The binder covered a largely helical face of an L7Ae/L30e/S12e/Gadd45 family ribosomal protein from Xylanivirga thermophila, where hydrophobic side chains lay beside a low stretch of glycine and alanine, bordered by polar and charged residues. Every structure and outcome described here was computed, and none rests on a binding measurement.

Target sequence: MQTAKAKNNFFNILGICYGAGKMTTGSFAVERSIRKQKANLVIISKEASANTIKKFSNMCENRNINYIIIGDKLELGRAIGKEEQTILSIMDNNFIRLLLKEIEFLDTGVSSEWLK

Starting binder, a 72-residue minibinder: MEELKRAFTATFNEVKAANPEVGDVEIVRRAHDKVLGEWRAAADGDEERNRYREGFAKVAVEMLEEVIAAQR

Backbone model:
Amino acid sequence: MQTAKAKNNFFNILGICYGAGKMTTGSFAVERSIRKQKANLVIISKEASANTIKKFSNMCENRNINYIIIGDKLELGRAIGKEEQTILSIMDNNFIRLLLKEIEFLDTGVSSEWLK
Amino acid sequence: MEELKRAFTATFNEVKAANPEVGDVEIVRRAHDKVLGEWRAAADGDEERNRYREGFAKVAVEMLEEVIAAQR
Repeated sequence: MQTAKAKNNFFNILGICYGAGKMTTGSFAVERSIRKQKANLVIISKEASANTIKKFSNMCENRNINYIIIGDKLELGRAIGKEEQTILSIMDNNFIRLLLKEIEFLDTGVSSEWLK
Repeated sequence: MEELKRAFTATFNEVKAANPEVGDVEIVRRAHDKVLGEWRAAADGDEERNRYREGFAKVAVEMLEEVIAAQR
């Protein structure tokens, strides 16, 4: 499977998920969704600061919530119709399954052990 | 739900015909955005919007599964 196609698919699925109302965006709202155990996957931009990555990865790990670090801020932003996006969370397991399937075809170093 | 799926399918076919070189997942994305935009403009109140959001999500997942399976 071509890596460029899987990357395109991943970001298009993100956009559909956002439009369907199954996504939370932004640091404050995502943090709240993690604390309330509503987030089932957290996506963090590769361009997030080390402090942001550490904060959200620790929060997810402490609550057994899956997270991935993928994409730059412009890619994540464009996927959901914004200029930039650093962090988002997804609650719908059907969208998560479709997203993670595309990641398995990406050569990004993402491990299946992130999946519960 | 049948009405939503018919709208998405018709829009998918229309967008694909106009953009034959675009991949099917992106065509689903464009069709979803178009139908969602039309629906939001026509919706009558927040309760109706909330119920139809679940329908949008379900139809979107079904269409994605179909086009991805056809490519594999």

The binder's second helix laid Val25, Glu26, Arg29, His32 and Leu36 along the target from Asn9 to Ala20. From its third helix, Val61 met target Asn94 and Phe95, Leu64 met Ile13, Ile16 and Leu98, and Glu54 formed a salt bridge with Lys22. At each step, a script made swaps in the incumbent, the best binder so far.

The first step, Arg53→Gln/Ile68→Leu/Gln71→Leu, left the ranking about level. Gln53 gained a hydrogen bond to the backbone of target Gly19, Leu68 stayed as loosely engaged as the isoleucine, and Leu71 gave up contact with target Lys5. The starting design remained the incumbent.

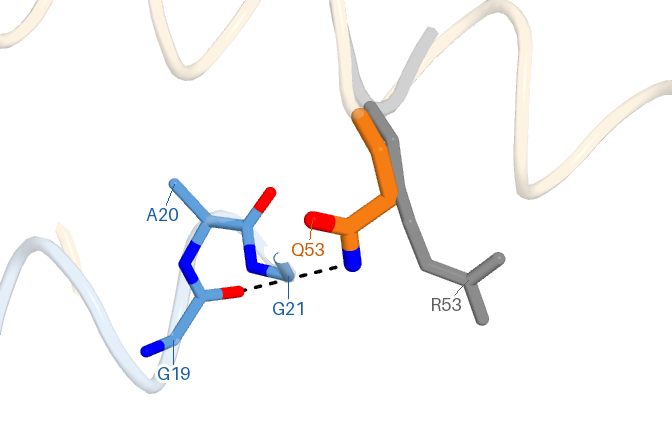
Arg53→Gln beside target Gly19, Ala20 and Gly21, with the old side chain gray, the new one orange and target residues blue. Here and below, any dashes link polar atoms that lie close in one sampled model; the text follows the consensus of the predictions, so the two can differ.

Ala60→Trp/Leu64→Trp ranked far lower, and no reliable bound structure emerged. Binder Ala60 had skimmed target Ile16 and Phe95, while Leu64 sat against the neighboring hydrophobic patch. Two indole rings were probably more than this space could hold.

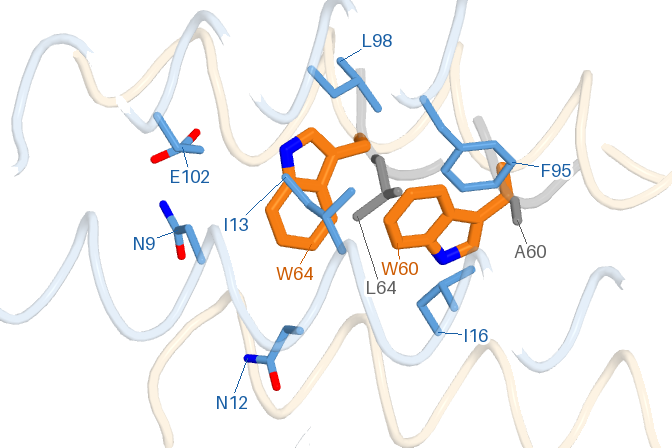
Leu64→Trp and Ala60→Trp with target Ile13, Ile16, Phe95 and Leu98.

Val25→Leu/Glu26→Lys/Leu64→Pro was strongly disfavored by the calculation. Leu25 reached target Asn12 as Lys26 drew away from it, Pro64 lost target Ile13, and the salt bridge to Lys22 disappeared. Proline cannot donate a backbone hydrogen bond and may have distorted the third helix.

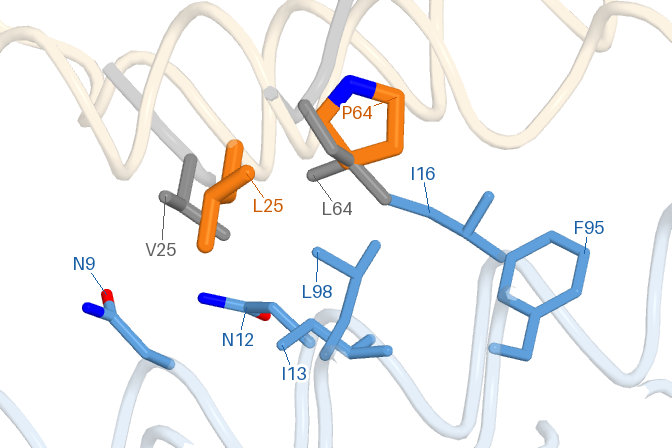
Leu64→Pro and Val25→Leu near target Asn9, Asn12, Ile13, Ile16 and Leu98.

With Val25→Ile/Arg53→Ala/Arg72→Val, predicted affinity was essentially unchanged. Ile25 rested on target Asn9 as valine had, Ala53 only grazed Ala20, and the binder's last residue still had no stable partner. The long Arg53 side chain apparently contributed little at this stage.

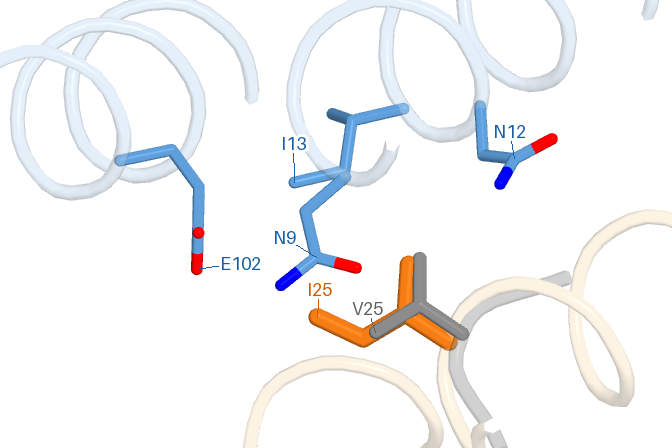
Val25→Ile near target Asn9, Asn12 and Ile13.

Thr9→Ile/Gln71→Asp also ranked alongside the incumbent. Binder position 9, in the first helix, lay off the interface. Asp71 formed a salt bridge with target Lys5, and Arg72 met target Phe105, but water may have competed with such peripheral contacts.

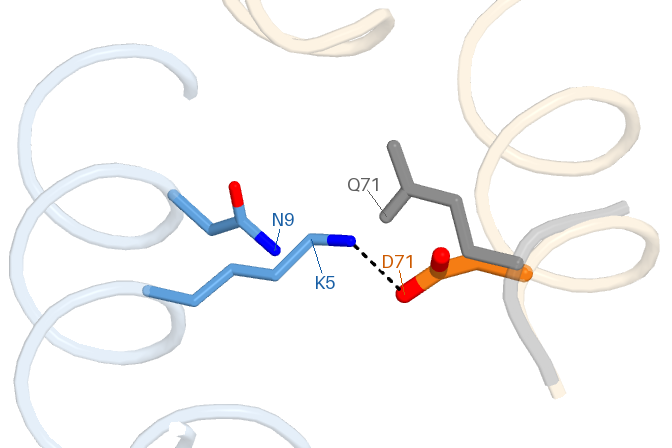
Gln71→Asp with target Lys5 and Asn9.

Val25→Ile/Glu54→Ala/Arg72→Trp made little difference to the ranking. Ile25 again lay against target Asn9, Trp72 found no partner, and binder Glu26 gained a hydrogen bond to target Asn8. Ala54 removed the salt bridge to Lys22, which therefore seemed dispensable.

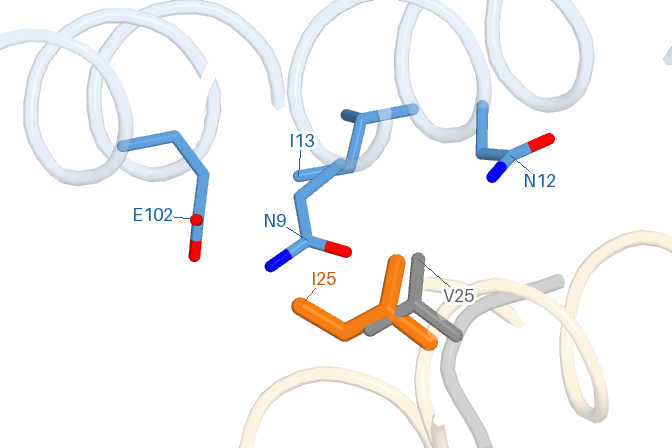
Val25→Ile among target Asn9, Asn12, Ile13 and Glu102.

Glu54→Ala/Val61→Ser/Leu64→Tyr was predicted to bind far more weakly, with no dependable placement on the target. Since Ala54 had just been tolerated, suspicion fell on the other swaps. Serine withdrew nonpolar surface from target Phe95, and tyrosine brought a large, hydroxyl-bearing ring to a patch that had held leucine.

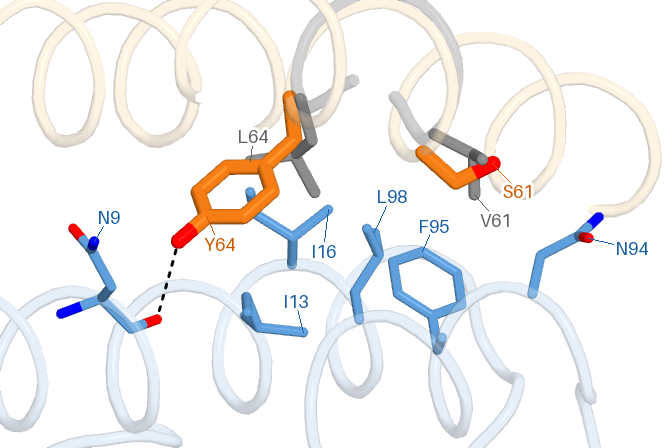
Leu64→Tyr and Val61→Ser facing target Ile13, Ile16, Asn94, Phe95 and Leu98.

Asp44→Lys/Glu54→Lys/Ile68→Gln ranked higher and became the incumbent. Whereas Ile68 had only brushed the target, Gln68 lay against Leu98 and Lys101 and hydrogen-bonded to Glu102 and the Leu98 backbone. An amide plausibly suited this border between nonpolar and charged surface. Binder Val25 also reached target Ile13, and Val61 reached Leu98. Neither new lysine held a target contact, though their charge could have mattered, so the credit could not be assigned to one swap.

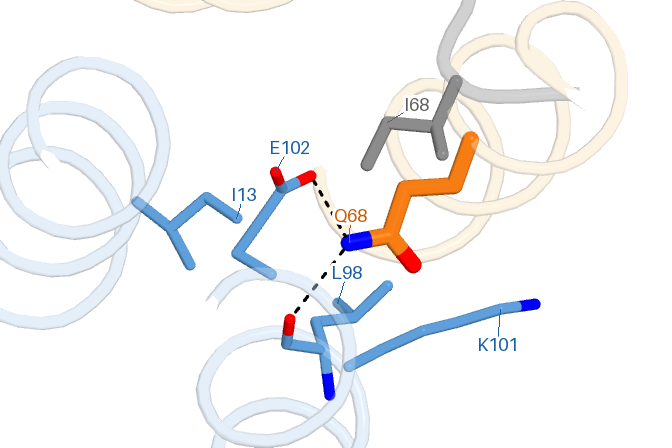
Ile68→Gln with target Leu98, Lys101 and Glu102.

Trp39→Tyr/Val61→Ile was predicted to bind far more tightly, and both swaps were carried forward. Ile61 kept the valine's partners, target Asn94, Phe95 and Leu98, and its extra carbon may have filled the space more snugly. Position 39, in the second helix, had no lasting target contact with either ring, but could have influenced the binder's fold. Binder Arg53 gained a hydrogen bond to the backbone of target Ala20, while Leu36 left Gly19. The two swaps were never separated.

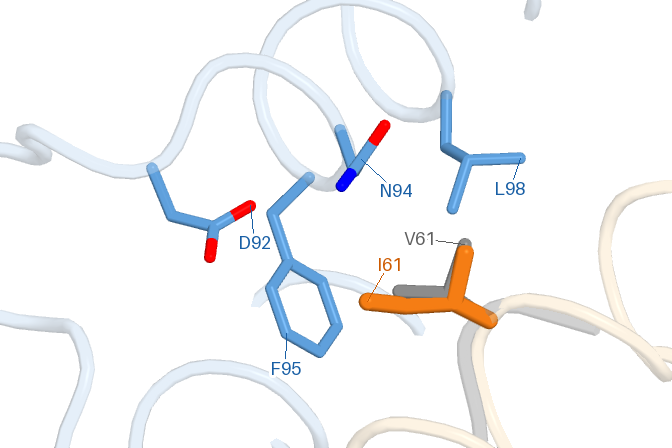
Val61→Ile against target Asn94, Phe95 and Leu98.

Against this new incumbent, His32→Gln/Gln68→Leu/Gln71→Ala ranked far lower. Gln32 hydrogen-bonded to the backbone of target Ile16 but lost Gly19, and Ala71 remained marginal. Leu68 could not make the glutamine's hydrogen bonds, and binder Arg53 lost its bond to Ala20. The forfeited polar contacts were a likely part of the cost.

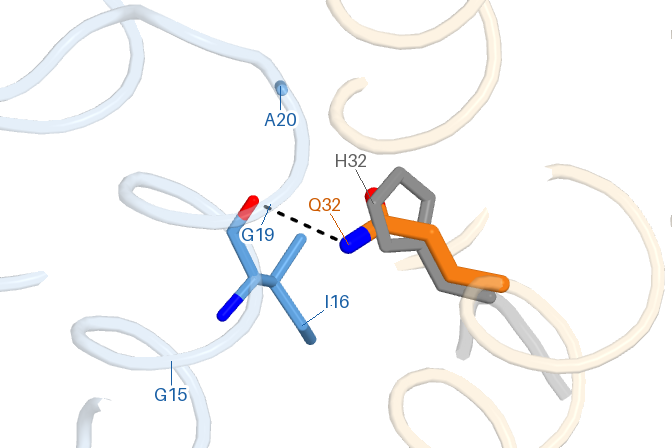
His32→Gln beside target Gly15, Ile16, Gly19 and Ala20.

Ala57→Val/Ala60→Gln was expected to reduce affinity sharply. Both larger side chains touched the target more, Val57 at Ala20 and Lys22 and Gln60 at Ile16, yet the hydrogen bond from binder Arg53 to Ala20 vanished. The alanines may have allowed a close approach of the third helix that extra bulk prevented.

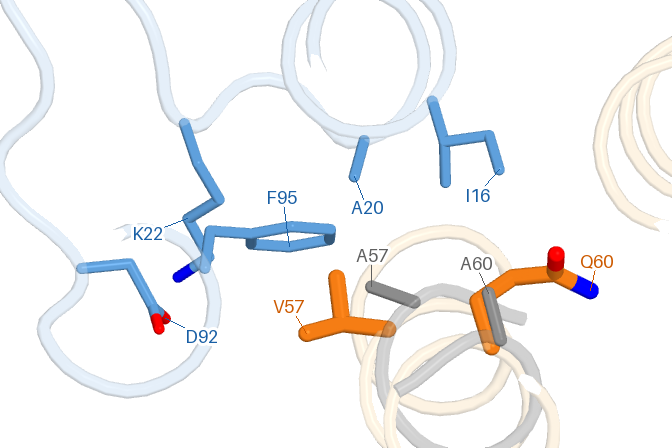
Ala57→Val and Ala60→Gln near target Ile16, Ala20, Lys22 and Phe95.

For Arg53→Tyr/Glu65→Asp, predicted affinity was much lower. Tyr53 stayed against target Ala20 without the backbone hydrogen bond. Asp65 preserved the salt bridge that Glu65 had been making with target Arg97, although aspartate is shorter and less suited to a helix. Either change could have been responsible.

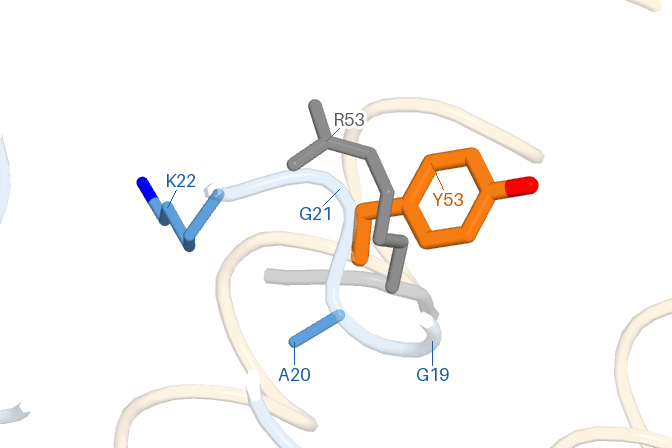
Arg53→Tyr by target Gly19, Ala20, Gly21 and Lys22.

Val25→Ser/Arg53→Asp/Ile61→Leu was heavily disfavored by the calculation. Ser25 traded contact with target Ile13 for hydrogen bonds to Asn9 and Asn12, Asp53 fell out of contact, and Leu61 no longer reached target Leu98. Binder Arg29 also exchanged its bond to the Ala79 backbone for one to Asn12. The new polar bonds apparently could not repay these losses.

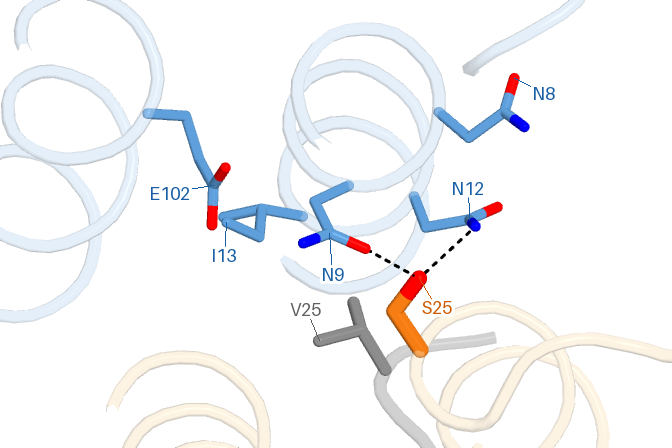
Val25→Ser with target Asn9, Asn12 and Ile13.

Arg53→Lys/Leu64→Val/Gln71→Asn ranked about the same as the incumbent, which stayed in place. Lys53 kept contact with target Ala20 without the hydrogen bond, suggesting that this bond was not essential and could not alone explain the earlier losses. Val64 held target Ile13 and Leu98 but released Ile16, and Asn71 stayed peripheral. A smaller aliphatic residue was thus tolerated at 64, perhaps helped by new contacts from binder His32, Leu36 and Glu65.

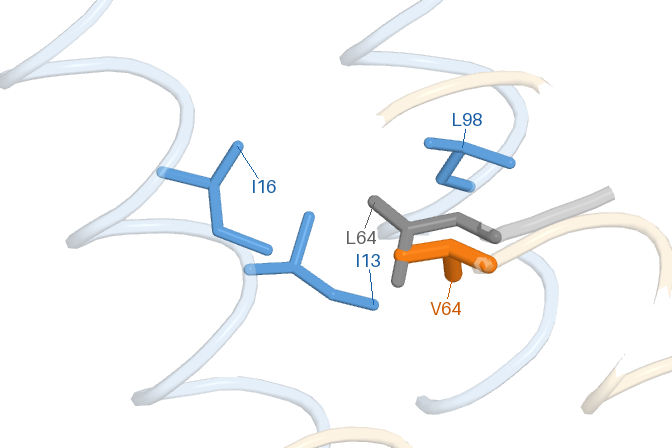
Leu64→Val facing target Ile13, Ile16 and Leu98.

Arg29→Leu/His32→Trp/Arg72→Phe was predicted to bind much more weakly. The binder adopted a different pose, with Leu29 on target Asn9 and Ile13, Trp32 over Asn12, Gly15 and Ile16, where Arg29 had been, and Phe72 free. Losing the arginine's hydrogen bond to the target Ala79 backbone, together with the larger ring at 32, probably upset the alignment of the second helix.

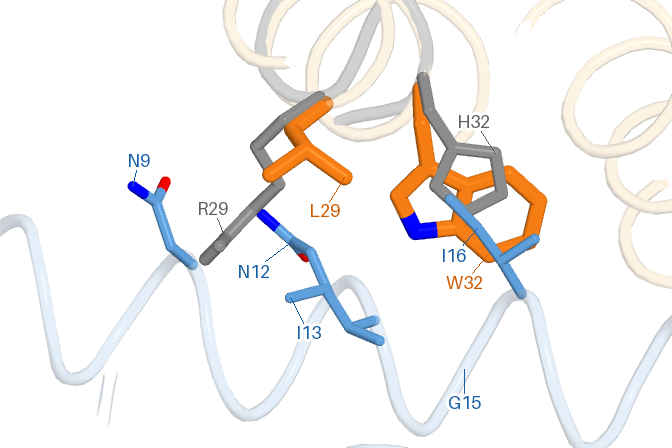
Arg29→Leu and His32→Trp near target Asn9, Asn12, Ile13, Gly15 and Ile16, with the old binder laid onto the new pose.

Val25→Phe/His32→Tyr/Arg53→Ile ranked lower. Phe25 extended to target Glu102, and Tyr32 hydrogen-bonded to the Ala20 backbone, as Ile53 could not. However, binder Glu26, Val28 and Ile61 lost contact with target Asn12, Ile16 and Leu98, respectively. The rings may have propped the surfaces apart.

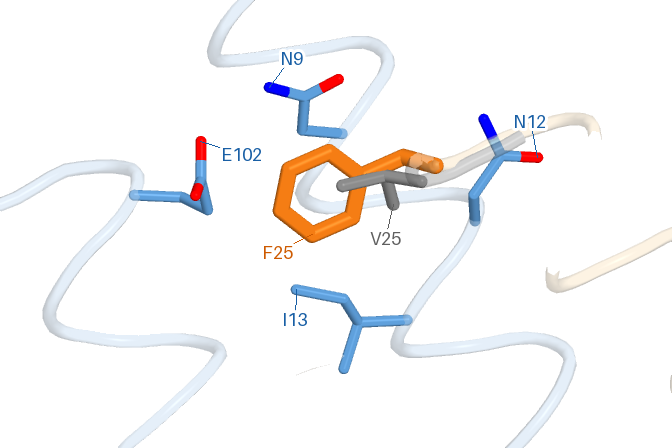
Val25→Phe among target Asn9, Asn12, Ile13 and Glu102.

Val15→Leu/Gly45→Ser left predicted affinity much as it was. These binder positions, in the first helix and a loop, made no steady contact with the target before or after.

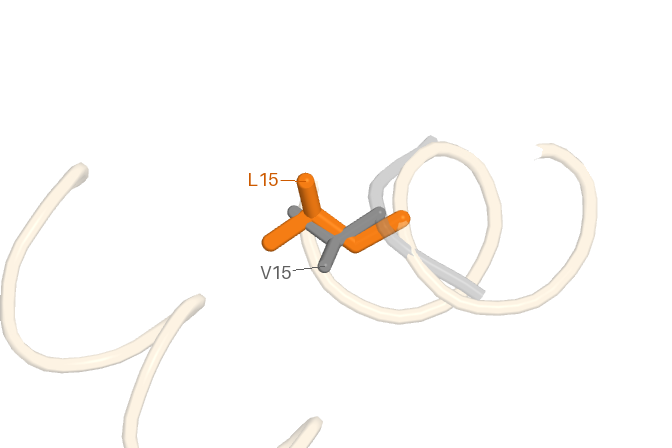
Val15→Leu, with no target residue close enough to be drawn.

Val25→Ala/Glu26→Ser/Ala60→Gln ranked far lower and yielded no trustworthy complex. It shortened side chains that had covered target Asn9, Asn12 and Ile13, while again enlarging binder position 60. Lost packing and crowding were both plausible causes.

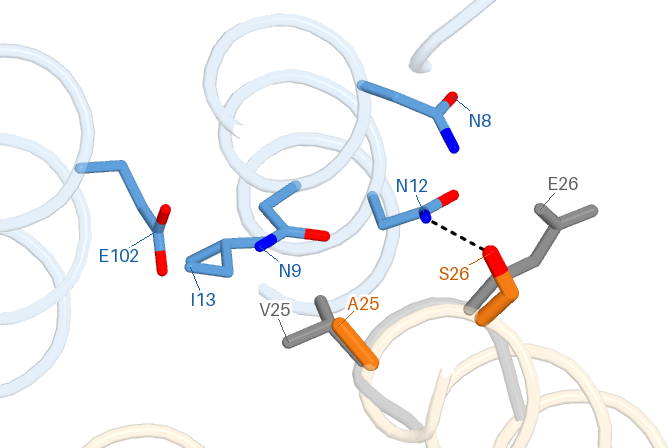
Val25→Ala and Glu26→Ser near target Asn9, Asn12 and Ile13.

Ala41→Lys/Ala69→Glu had no appreciable effect on the ranking. The new charges, on the binder's second and third helices, remained clear of the target, as the alanines had.

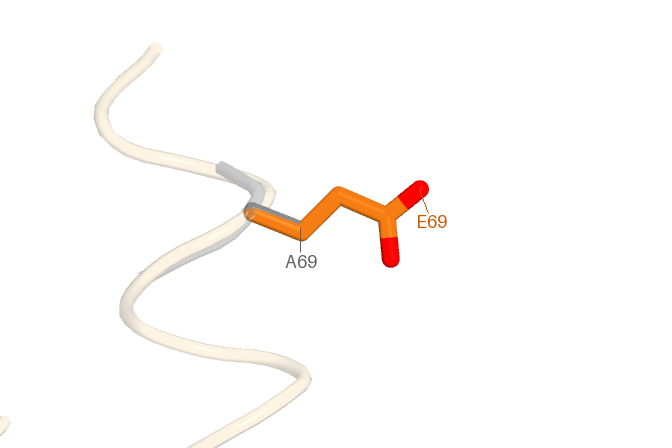
Ala69→Glu, with no target residue within drawing range.

The best design was therefore the incumbent from the ninth step, carrying Trp39→Tyr/Asp44→Lys/Glu54→Lys/Val61→Ile/Ile68→Gln. It ranked far higher than the start, and its interface was predicted with confidence.

Final sequence: MEELKRAFTATFNEVKAANPEVGDVEIVRRAHDKVLGEYRAAAKGDEERNRYRKGFAKVAIEMLEEVQAAQR

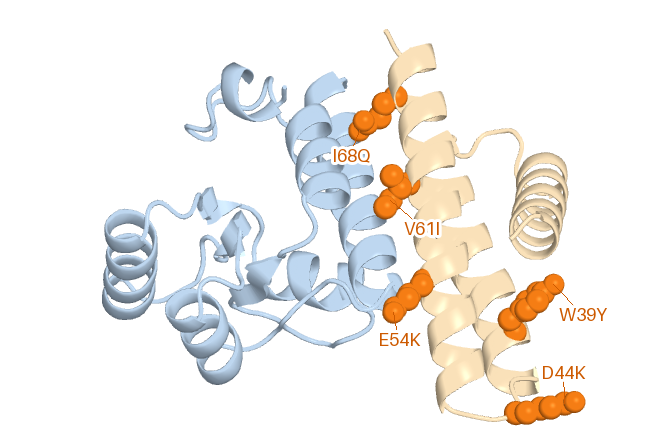
The final complex, with the target pale blue, the binder pale orange and side chains that differ from the start as orange spheres.

On this target, the predictions favored moderately sized aliphatic side chains over the patch of Ile13, Ile16, Phe95 and Leu98: isoleucine at binder position 61, leucine or valine at 64, and valine at 25, where isoleucine was tolerated early on. Around these they favored Arg29 reaching the target Ala79 backbone, His32 over Ile16 and Gly19, Glu26 against Asn12, arginine or lysine at 53 beside Ala20, Glu65 opposite Arg97, and Gln68 bonding to Leu98 and Glu102. Salt bridges to target Lys5 and Lys22 offered no evident advantage. Although always in combination with other swaps, the calculation disfavored enlarging binder Ala57 or Ala60, shrinking Val25, placing large aromatic rings at 25, 32 or 64, and putting proline in the third helix.